# Fitting a helical minibinder to a pectinesterase inhibitor domain

The target, a pectinesterase inhibitor domain-containing protein from Solanoideae, poses a problem of mixed chemistry. Its helices expose leucine, valine, alanine and glycine among charged and polar residues. A binder has to cover nonpolar surface while leaving polar groups with either water or a suitable partner.

Target sequence: MENKGLFFLLLLIFCYMKNSNGDQIDDICKKNLDPNLCANSLRKDPKGSSDDFKGLANTILNQCLNNAKENLGQVQKLAPNKCQQICIQQYNLCINTYIPNSVTQLRSDQFTQAIGSILQSGDRALTCEDSCGQSQLSQKNNDFAHLVLVSADVLKTKLQ

Starting 66-residue minibinder: VVLAIARLAARADNNDDLTEEEREEILEAIREFRFALVQRPVRRAARSGGDPDEFAELEEALRRLR

The two are predicted to dock like this:
């Protein structure tokens, strides 16, 4: 067995592998279409960005949930019309059904289903955009759908 | 896109049971959603007659997603 020098090298490797959220986040996010948004989203909740993949993935799905709730609040401030009603319905589906389903599926190691559910929530924002056309909601719909895509890319790393 | 996404969400499988065909279906669903997402900004920029730098950046985003 080697001396203290090898032990310190192995310890450094172990610590680097075990508890480097920045290193693990960089590995997850390097293949993402938006590596910076991926990394920033995963670092936004240090407690949620724990030592394992499922904690990190849970963090970014919760960012999607928070974004959907913020967008619903903005939609609710609009003048009542048919497009506003459709957008309320779409973001409620994200908040009450598709994002929670994705979180549950992630916790059950159902990564295929979790990807499908989060993509369905993104498709809700695109449906809102199509219903209203270009509007003051367009940037928020796009930003939410983009975060959904980033989140799907995070979950996809478990399929490789 | 909508049908592929719905089928993925309804699956009861986990990753350990995926066939190669099923994995390719998931990757295709992600690619299709990516394309659907960027089509709208590109059409919007083209209609605006807009800033060439903005349009070039949107085209670059499209290339990265393909």
């Amino acid at each position: 067995m080697e001396n203290k020098g090898l032990f310190f090298l192995l310890l450094l490797i172990f610590c680097y592998m075990k508890n480097s959220n920045g290193d693990q986040i960089d590995d997850i996010c390097k293949k993402n279409l938006d590596p910076n948004l991926c990394a920033n989203s995963l670092r936004k909740d240090p407690k949620g960005s724990s030592d394992d993949f499922k904690g990190l993935a849970n963090t970014i799905l919760n960012q999607c949930l928070n974004n959907a709730k913020e967008n619903l609040g903005q939609v609710q401030k609009l003048a009542p019309n048919k497009c506003q009603q459709i957008c309320i319905q779409q973001y409620n589906l994200c908040i009450n059904t598709y994002i929670p389903n994705s979180v549950t599926q992630l916790r059950s190691d159902q990564f295929t289903q979790a990807i499908g559910s989060i993509l369905q929530s993104g498709d809700r924002a695109l449906t809102c955009e199509d219903s209203c056309g270009q509007s003051q909601l367009s940037q928020k719909n796009n930003d939410f759908a983009h975060l959904v895509l980033v989140s799907a890319d995070v979950l996809k790393t478990k399929l490789q | 896109v909508v049908l592929a996404i719905a089928r993925l969400a309804a699956r009861a499988d986990n990753n350990d049971d995926l066939t190669e065909e099923e994995r390719e279906e998931i990757l295709e669903a992600i690619r299709e959603f990516r394309f659907a997402l960027v089509q709208r900004p590109v059409r919007r920029a083209a209609r605006s007659g807009g800033d060439p730098d903005e349009f070039a950046e949107l085209e670059e985003a499209l290339r990265r997603l393909r």

Structures and binding changes are computed rather than measured, reflecting how a predictive model judges each variant's interface. Each trial modifies the current lead, the best design so far, and substitutions carry forward only when predicted binding improves.

## Trial 1: position 47

Binder arginine 47, in helix 2 and without a lasting target contact, changes to glycine. Predicted binding is reduced, and the variant cannot be placed reliably on the target. No direct contact explains this, but glycine's flexibility may weaken the helix.

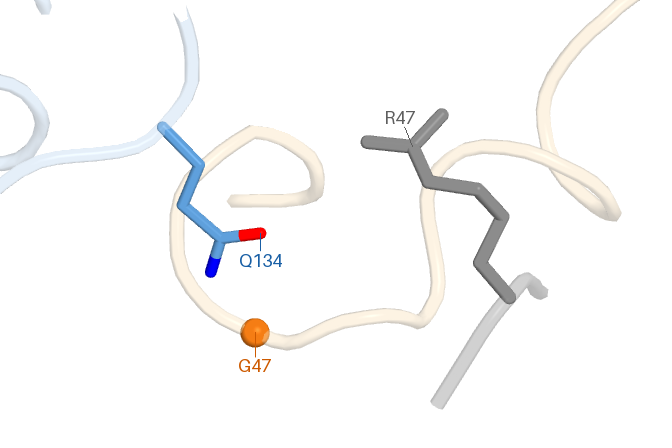
Arginine 47 to glycine near target Gln134, overlaid on the earlier pose, with the old side chain gray, the new residue orange and the target blue. Each close-up shows one of several predicted models, with close polar atoms joined by dashes; the text goes by what most predictions agree on, which may be fewer bonds.

## Trial 2: position 13

Binder aspartate 13, a loop residue grazing target Gln110 and Gln113, changes to proline. The calculation favors this variant, which becomes the current lead. Pro13 only brushes Gln110, so the benefit may come from its ring restricting the loop's shape.

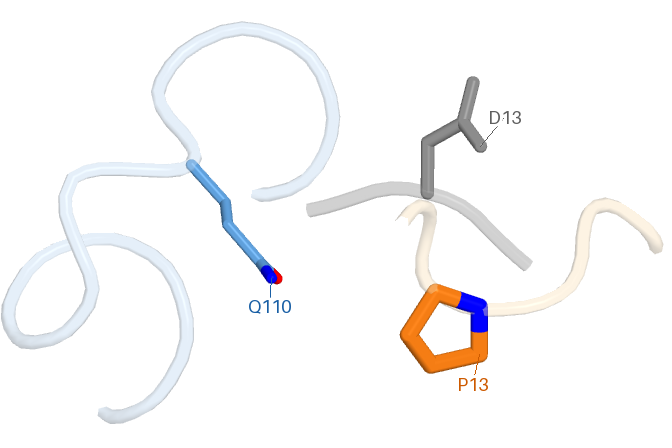
Aspartate 13 to proline near target Gln110, overlaid on the new pose.

## Trial 3: position 36

In helix 2, binder alanine 36 lightly touches target Leu126 and changes to phenylalanine. Predicted binding is greatly reduced, with no dependable bound arrangement. The rigid aromatic ring may fit poorly here.

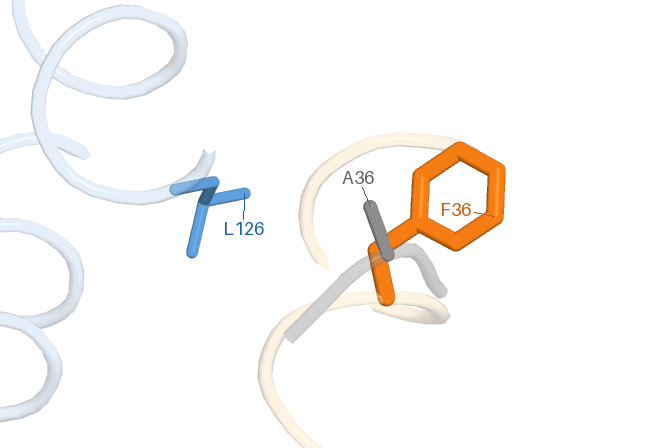
Alanine 36 to phenylalanine beside target Leu126.

## Trial 4: positions 44 and 64

The binder substitutions are arginine 44 to glutamine in helix 2 and arginine 64 to asparagine in helix 3. The arginines rest against target Gln134 and His146, respectively. Predicted binding is improved, and both substitutions join the current lead.

Gln44 only grazes Gln134 and Asn64 has no persistent contact, while binder Val2 gains a backbone hydrogen bond to target Asp123. The binder may settle differently, but neither substitution can be credited alone.

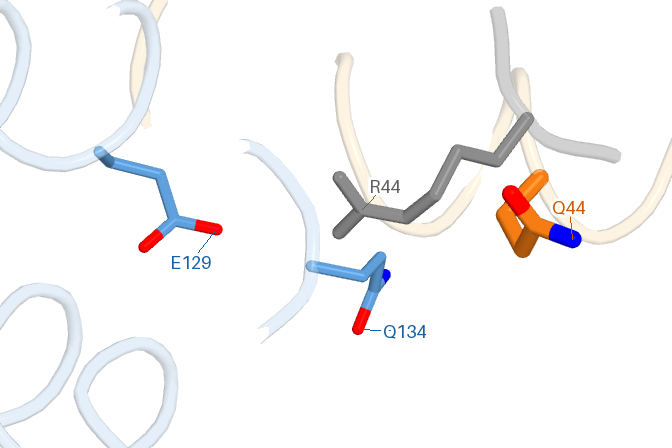
Arginine 44 to glutamine with target Glu129 and Gln134.

## Trial 5: position 44

Binder glutamine 44, just reaching target Gln134, changes to histidine. This is computed to be unfavorable. His44 hydrogen-bonds to target Glu129 and lies against Gly133 and Gln134, but binder Val2 and Ile5 lose contact with target Asp123. The local gain may be outweighed by losses along helix 1.

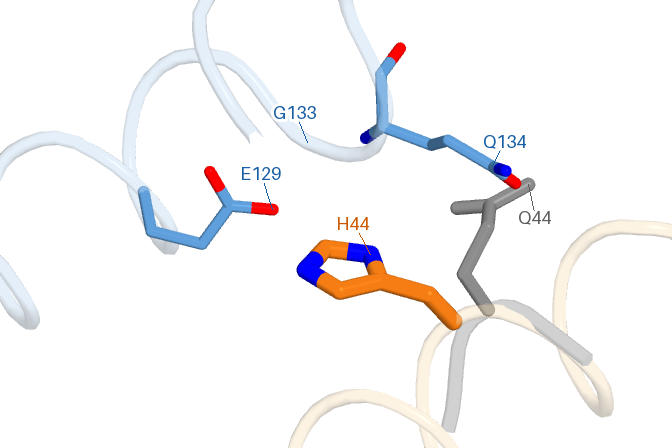
Glutamine 44 to histidine with target Glu129, Gly133 and Gln134, overlaid on the new pose.

## Trial 6: positions 15 and 47

Binder asparagine 15 to alanine is paired with arginine 47 to glycine. The loop asparagine skims target Asp109, Phe111 and Thr112, while Arg47 has no regular partner. The variant is expected to be a much weaker binder, and its placement is uncertain. Gly47 is already disfavored in trial 1, leaving alanine's share unclear.

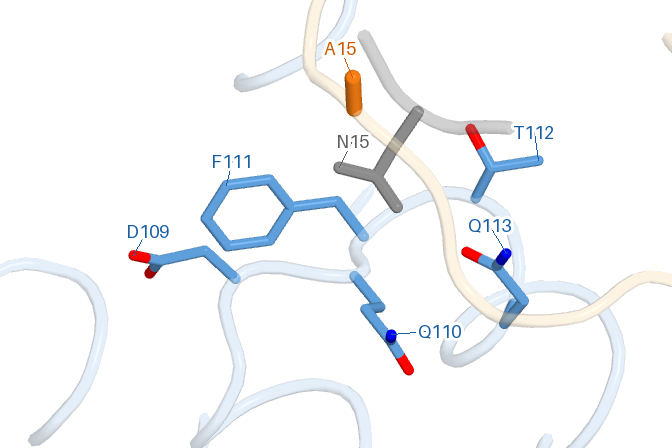
Asparagine 15 to alanine near target Asp109 through Gln113, overlaid on the earlier pose.

## Trial 7: position 40

Binder arginine 40 changes to serine. From helix 2, the arginine leans on target Leu126 and forms a salt bridge with Asp130. The calculation strongly disfavors the substitution and yields no trustworthy complex. Serine probably lacks the reach and charge to replace these interactions.

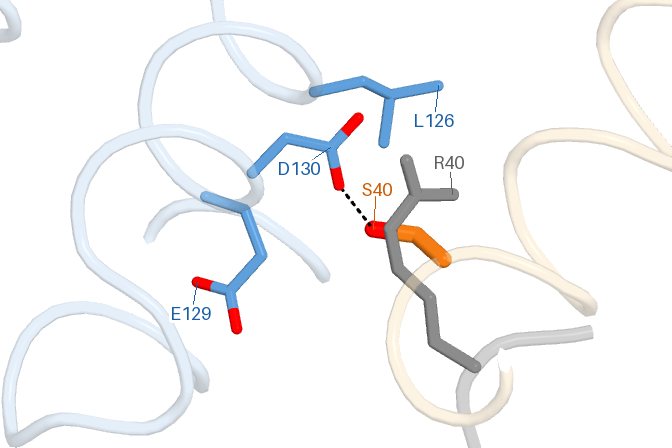
Arginine 40 to serine with target Leu126, Glu129 and Asp130.

## Trial 8: positions 2, 14 and 36

This trial combines valine 2 to glutamine, asparagine 14 to lysine and alanine 36 to arginine. Binder Val2 in helix 1 contacts target Asp123, while loop residue Asn14 and helical Ala36 graze target Thr112 and Leu126, respectively. Predicted binding is greatly improved, and all three enter the current lead.

Arg36 forms a salt bridge with Asp123 and lies along Leu126. Unlike phenylalanine, it offers a flexible stem and a positive tip, plausibly suiting this mixed surface. Lys14 hydrogen-bonds to the backbone of target Ser108, and neighboring Asn15 gains a backbone-to-backbone bond with target Asp109. Gln2 merely brushes target Gln120. The individual contributions remain unresolved.

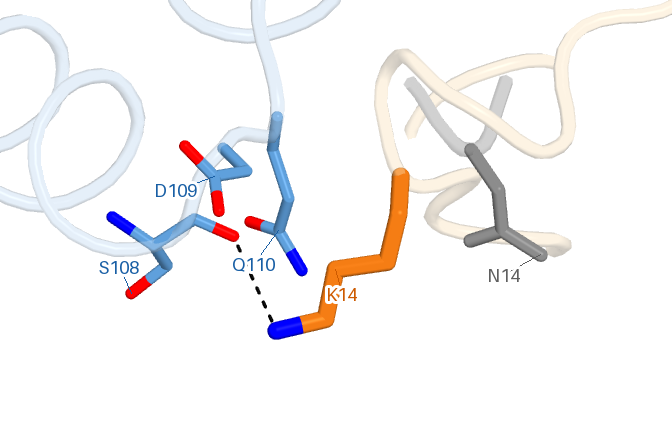
Asparagine 14 to lysine with target Ser108, Asp109 and Gln110, overlaid on the new pose.

## Trial 9: positions 5, 29 and 33

The binder substitutions are isoleucine 5 to threonine, alanine 29 to lysine and phenylalanine 33 to methionine. Ile5 in helix 1 covers target Gly116 and Gln120. In helix 2, Ala29 grazes target Leu119, and Phe33 nestles among target Leu119, Gly122, Asp123, Leu126, Ala145, Val148 and Leu149.

The combination is computed to be highly unfavorable, with no reliable binding geometry. Poorer nonpolar packing is a plausible cause, though any of the substitutions could contribute.

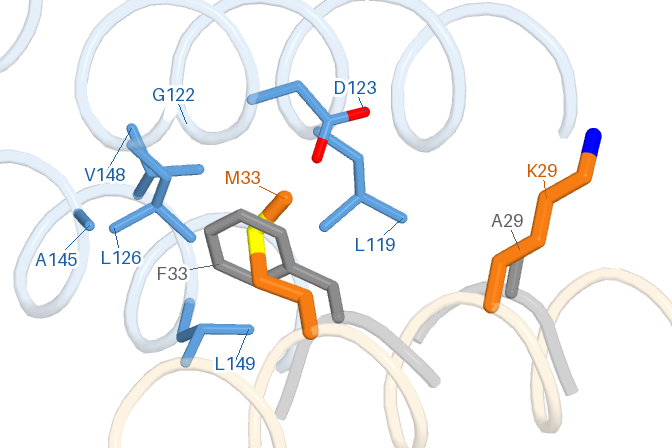
Phenylalanine 33 to methionine and alanine 29 to lysine with target Leu119, Leu126 and Leu149.

## Trial 10: position 34

Binder arginine 34, resting on target Leu149 from helix 2, changes to histidine. A weaker binder is expected. His34 still meets Leu149, but binder Lys14 and Asn15 lose hydrogen bonds to the target backbone at Ser108 and Gln160. The local contacts do not explain these distant losses.

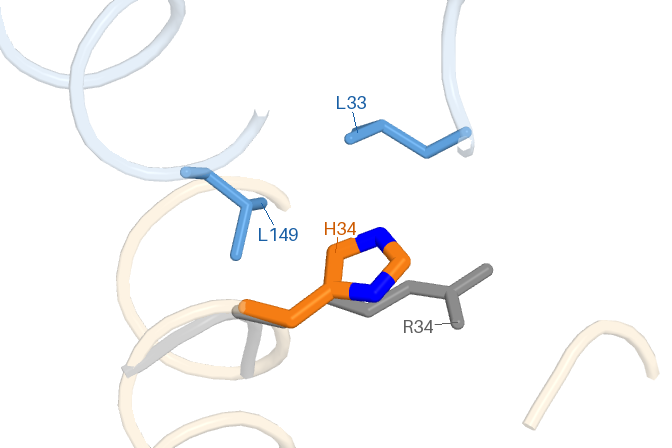
Arginine 34 to histidine with the target's Leu33 and Leu149.

## Trial 11: positions 30 and 33

Binder isoleucine 30 to leucine accompanies phenylalanine 33 to tyrosine. Ile30 in helix 2 sits against target Ile115, Ala152 and Lys156, and Phe33 occupies its largely nonpolar pocket. Predicted binding is sharply reduced.

The binder shifts, with Leu30 meeting target Leu119 and Tyr33 hydrogen-bonding to the backbone of target Ala145. The loop's bonds to target Ser108 and Asp109 disappear. Altered branching, the added hydroxyl or both may displace the binder.

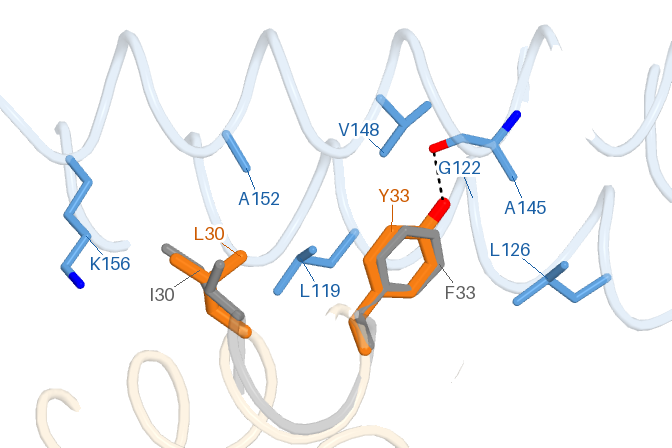
Phenylalanine 33 to tyrosine and isoleucine 30 to leucine with target Leu119, Ala145, Ala152 and Lys156.

## Trial 12: positions 38, 40 and 44

Binder helix 2 receives valine 38 to leucine, arginine 40 to serine and glutamine 44 to histidine. Val38 has no consistent contact, Arg40 pairs with target Asp130, and Gln44 skims target Gln134. The set is strongly disfavored by the calculation.

Ser40 and His44 hydrogen-bond to target Asn142 and Glu129, respectively, while Leu38 remains unengaged. These bonds apparently cannot compensate for losing the salt bridge and hydrogen bonds from the binder's loop.

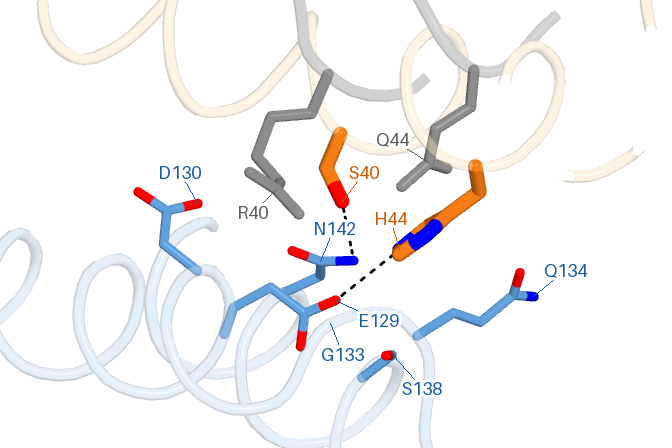
Glutamine 44 to histidine and arginine 40 to serine with target Glu129, Asp130, Gln134 and Asn142.

## Trial 13: positions 1 and 33

Binder valine 1 to leucine is combined with phenylalanine 33 to tyrosine. Terminal Val1 has no stable partner, whereas Phe33 fills the pocket by target Ala145. The result is expected to be a far weaker binder.

Leu1 only grazes target Asp123. Tyr33 again bonds to the Ala145 backbone, and the loop again loses its bonds to target Ser108 and Asp109. The repetition casts suspicion on the hydroxyl without isolating it.

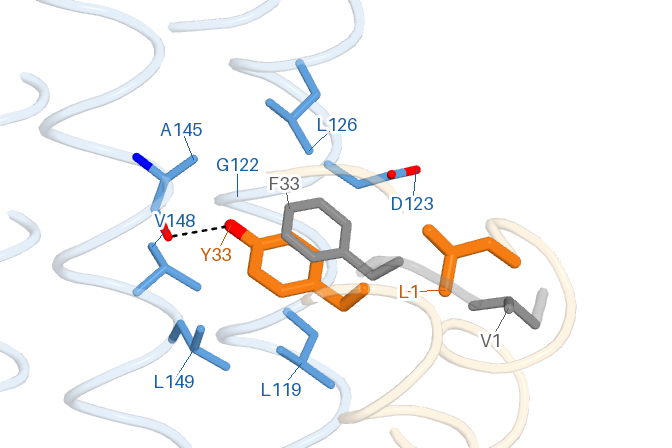
Phenylalanine 33 to tyrosine and valine 1 to leucine with target Asp123, Leu126 and Ala145.

## Trial 14: positions 18, 29 and 30

The binder substitutions are leucine 18 to glutamine, alanine 29 to glutamate and isoleucine 30 to valine. Loop residue Leu18 covers target Thr112, Ala29 skims target Leu119, and Ile30 meets target Ile115, Ala152 and Lys156. Predicted binding falls steeply.

Gln18 disengages, Glu29 and Val30 make only glancing contacts, and binder Ile5 and Leu8 lose packing. Smaller or more polar side chains probably loosen this part of the interface.

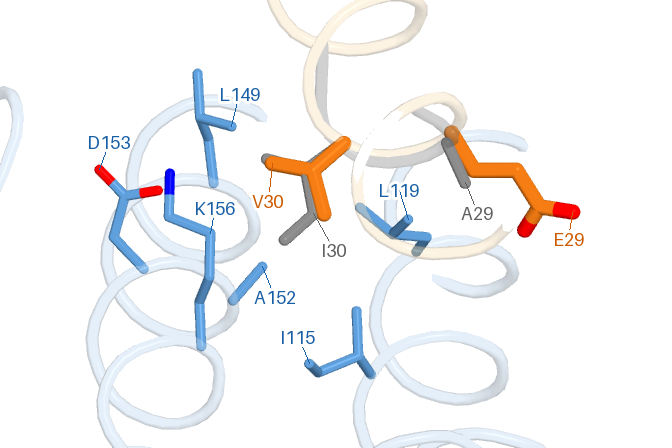
Isoleucine 30 to valine and alanine 29 to glutamate with target Ile115, Leu119, Ala152 and Lys156.

## Trial 15: positions 15, 26 and 33

Binder asparagine 15 to alanine joins isoleucine 26 to valine and phenylalanine 33 to tyrosine. Asn15 bonds to the target backbone at Asp109, Lys158 and Gln160. In helix 2, Ile26 touches target Thr112 and Ile115, and Phe33 sits in its pocket. Together, the substitutions are computed to be very unfavorable.

Val26 keeps those neighbors and Tyr33 bonds to target Ala145, but Ala15 retains only packing against target Phe111. Lost loop bonds and the added hydroxyl may both matter.

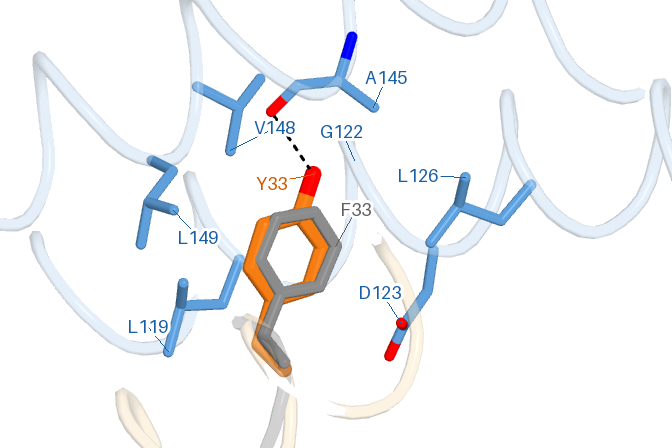
Phenylalanine 33 to tyrosine with target Leu119, Leu126, Ala145 and Leu149.

## Trial 16: position 40

Binder arginine 40 to serine is tried with Arg36 now present and Arg40 still paired with target Asp130. Predicted binding is greatly reduced.

Ser40 only brushes target Glu129 and Asn142. Binder Arg36 picks up the Asp130 salt bridge, but the loop's bonds to target Ser108 and Asp109 are lost. This suggests that one arginine cannot do the work of both.

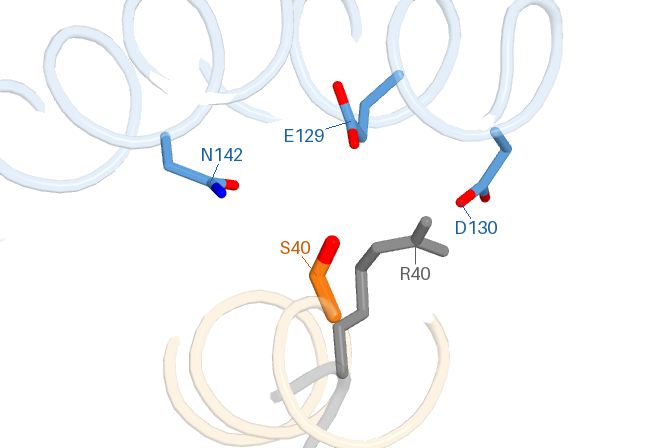
Arginine 40 to serine with target Glu129, Asp130 and Asn142.

## What this target wants from a binder

The best design comes from trial 8 and is expected to be a much stronger binder than the start, with a confidently predicted interface. It carries Gln2, Pro13, Lys14, Arg36, Gln44 and Asn64.

Final sequence: VQLAIARLAARAPKNDDLTEEEREEILEAIREFRFRLVQRPVRQAARSGGDPDEFAELEEALRNLR

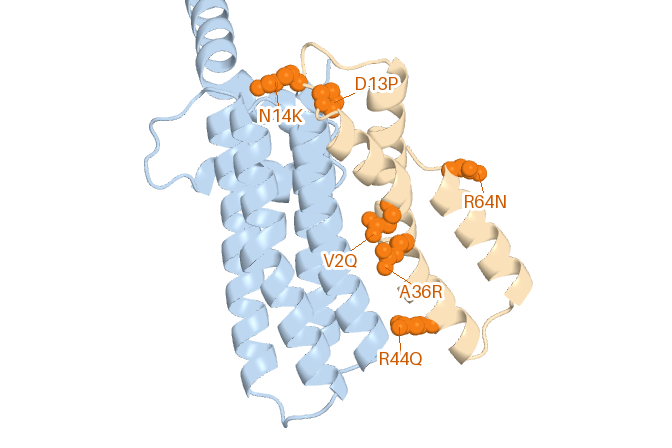
The final complex, with the target pale blue, the binder pale orange and substituted side chains as orange spheres.

The predictions favor a nonpolar center on binder helix 2, with phenylalanine at 33 and isoleucine at 30, supported by Ile26, Leu27 and Leu37. Binder Ile5, Leu8 and Leu18 extend this packing. Beside it, long positive side chains suit the target's acids: Arg40 pairs with target Asp130, and Arg36 with target Asp123. Arg40 has the firmer evidence, because it is replaced on its own. In the binder's loop, the calculations favor Pro13 and designs in which Lys14 and Asn15 hydrogen-bond to the target backbone.

Individually, the predictions disfavor histidine at binder position 34 or 44, phenylalanine at 36, serine at 40 and glycine at 47. Replacements of Asn15, Ile30 and Phe33 are disfavored in every combination tried, though none is tested alone. A new hydrogen bond needs to be judged against the whole interface, since several variants gain one locally while losing contacts elsewhere and are predicted to bind more weakly.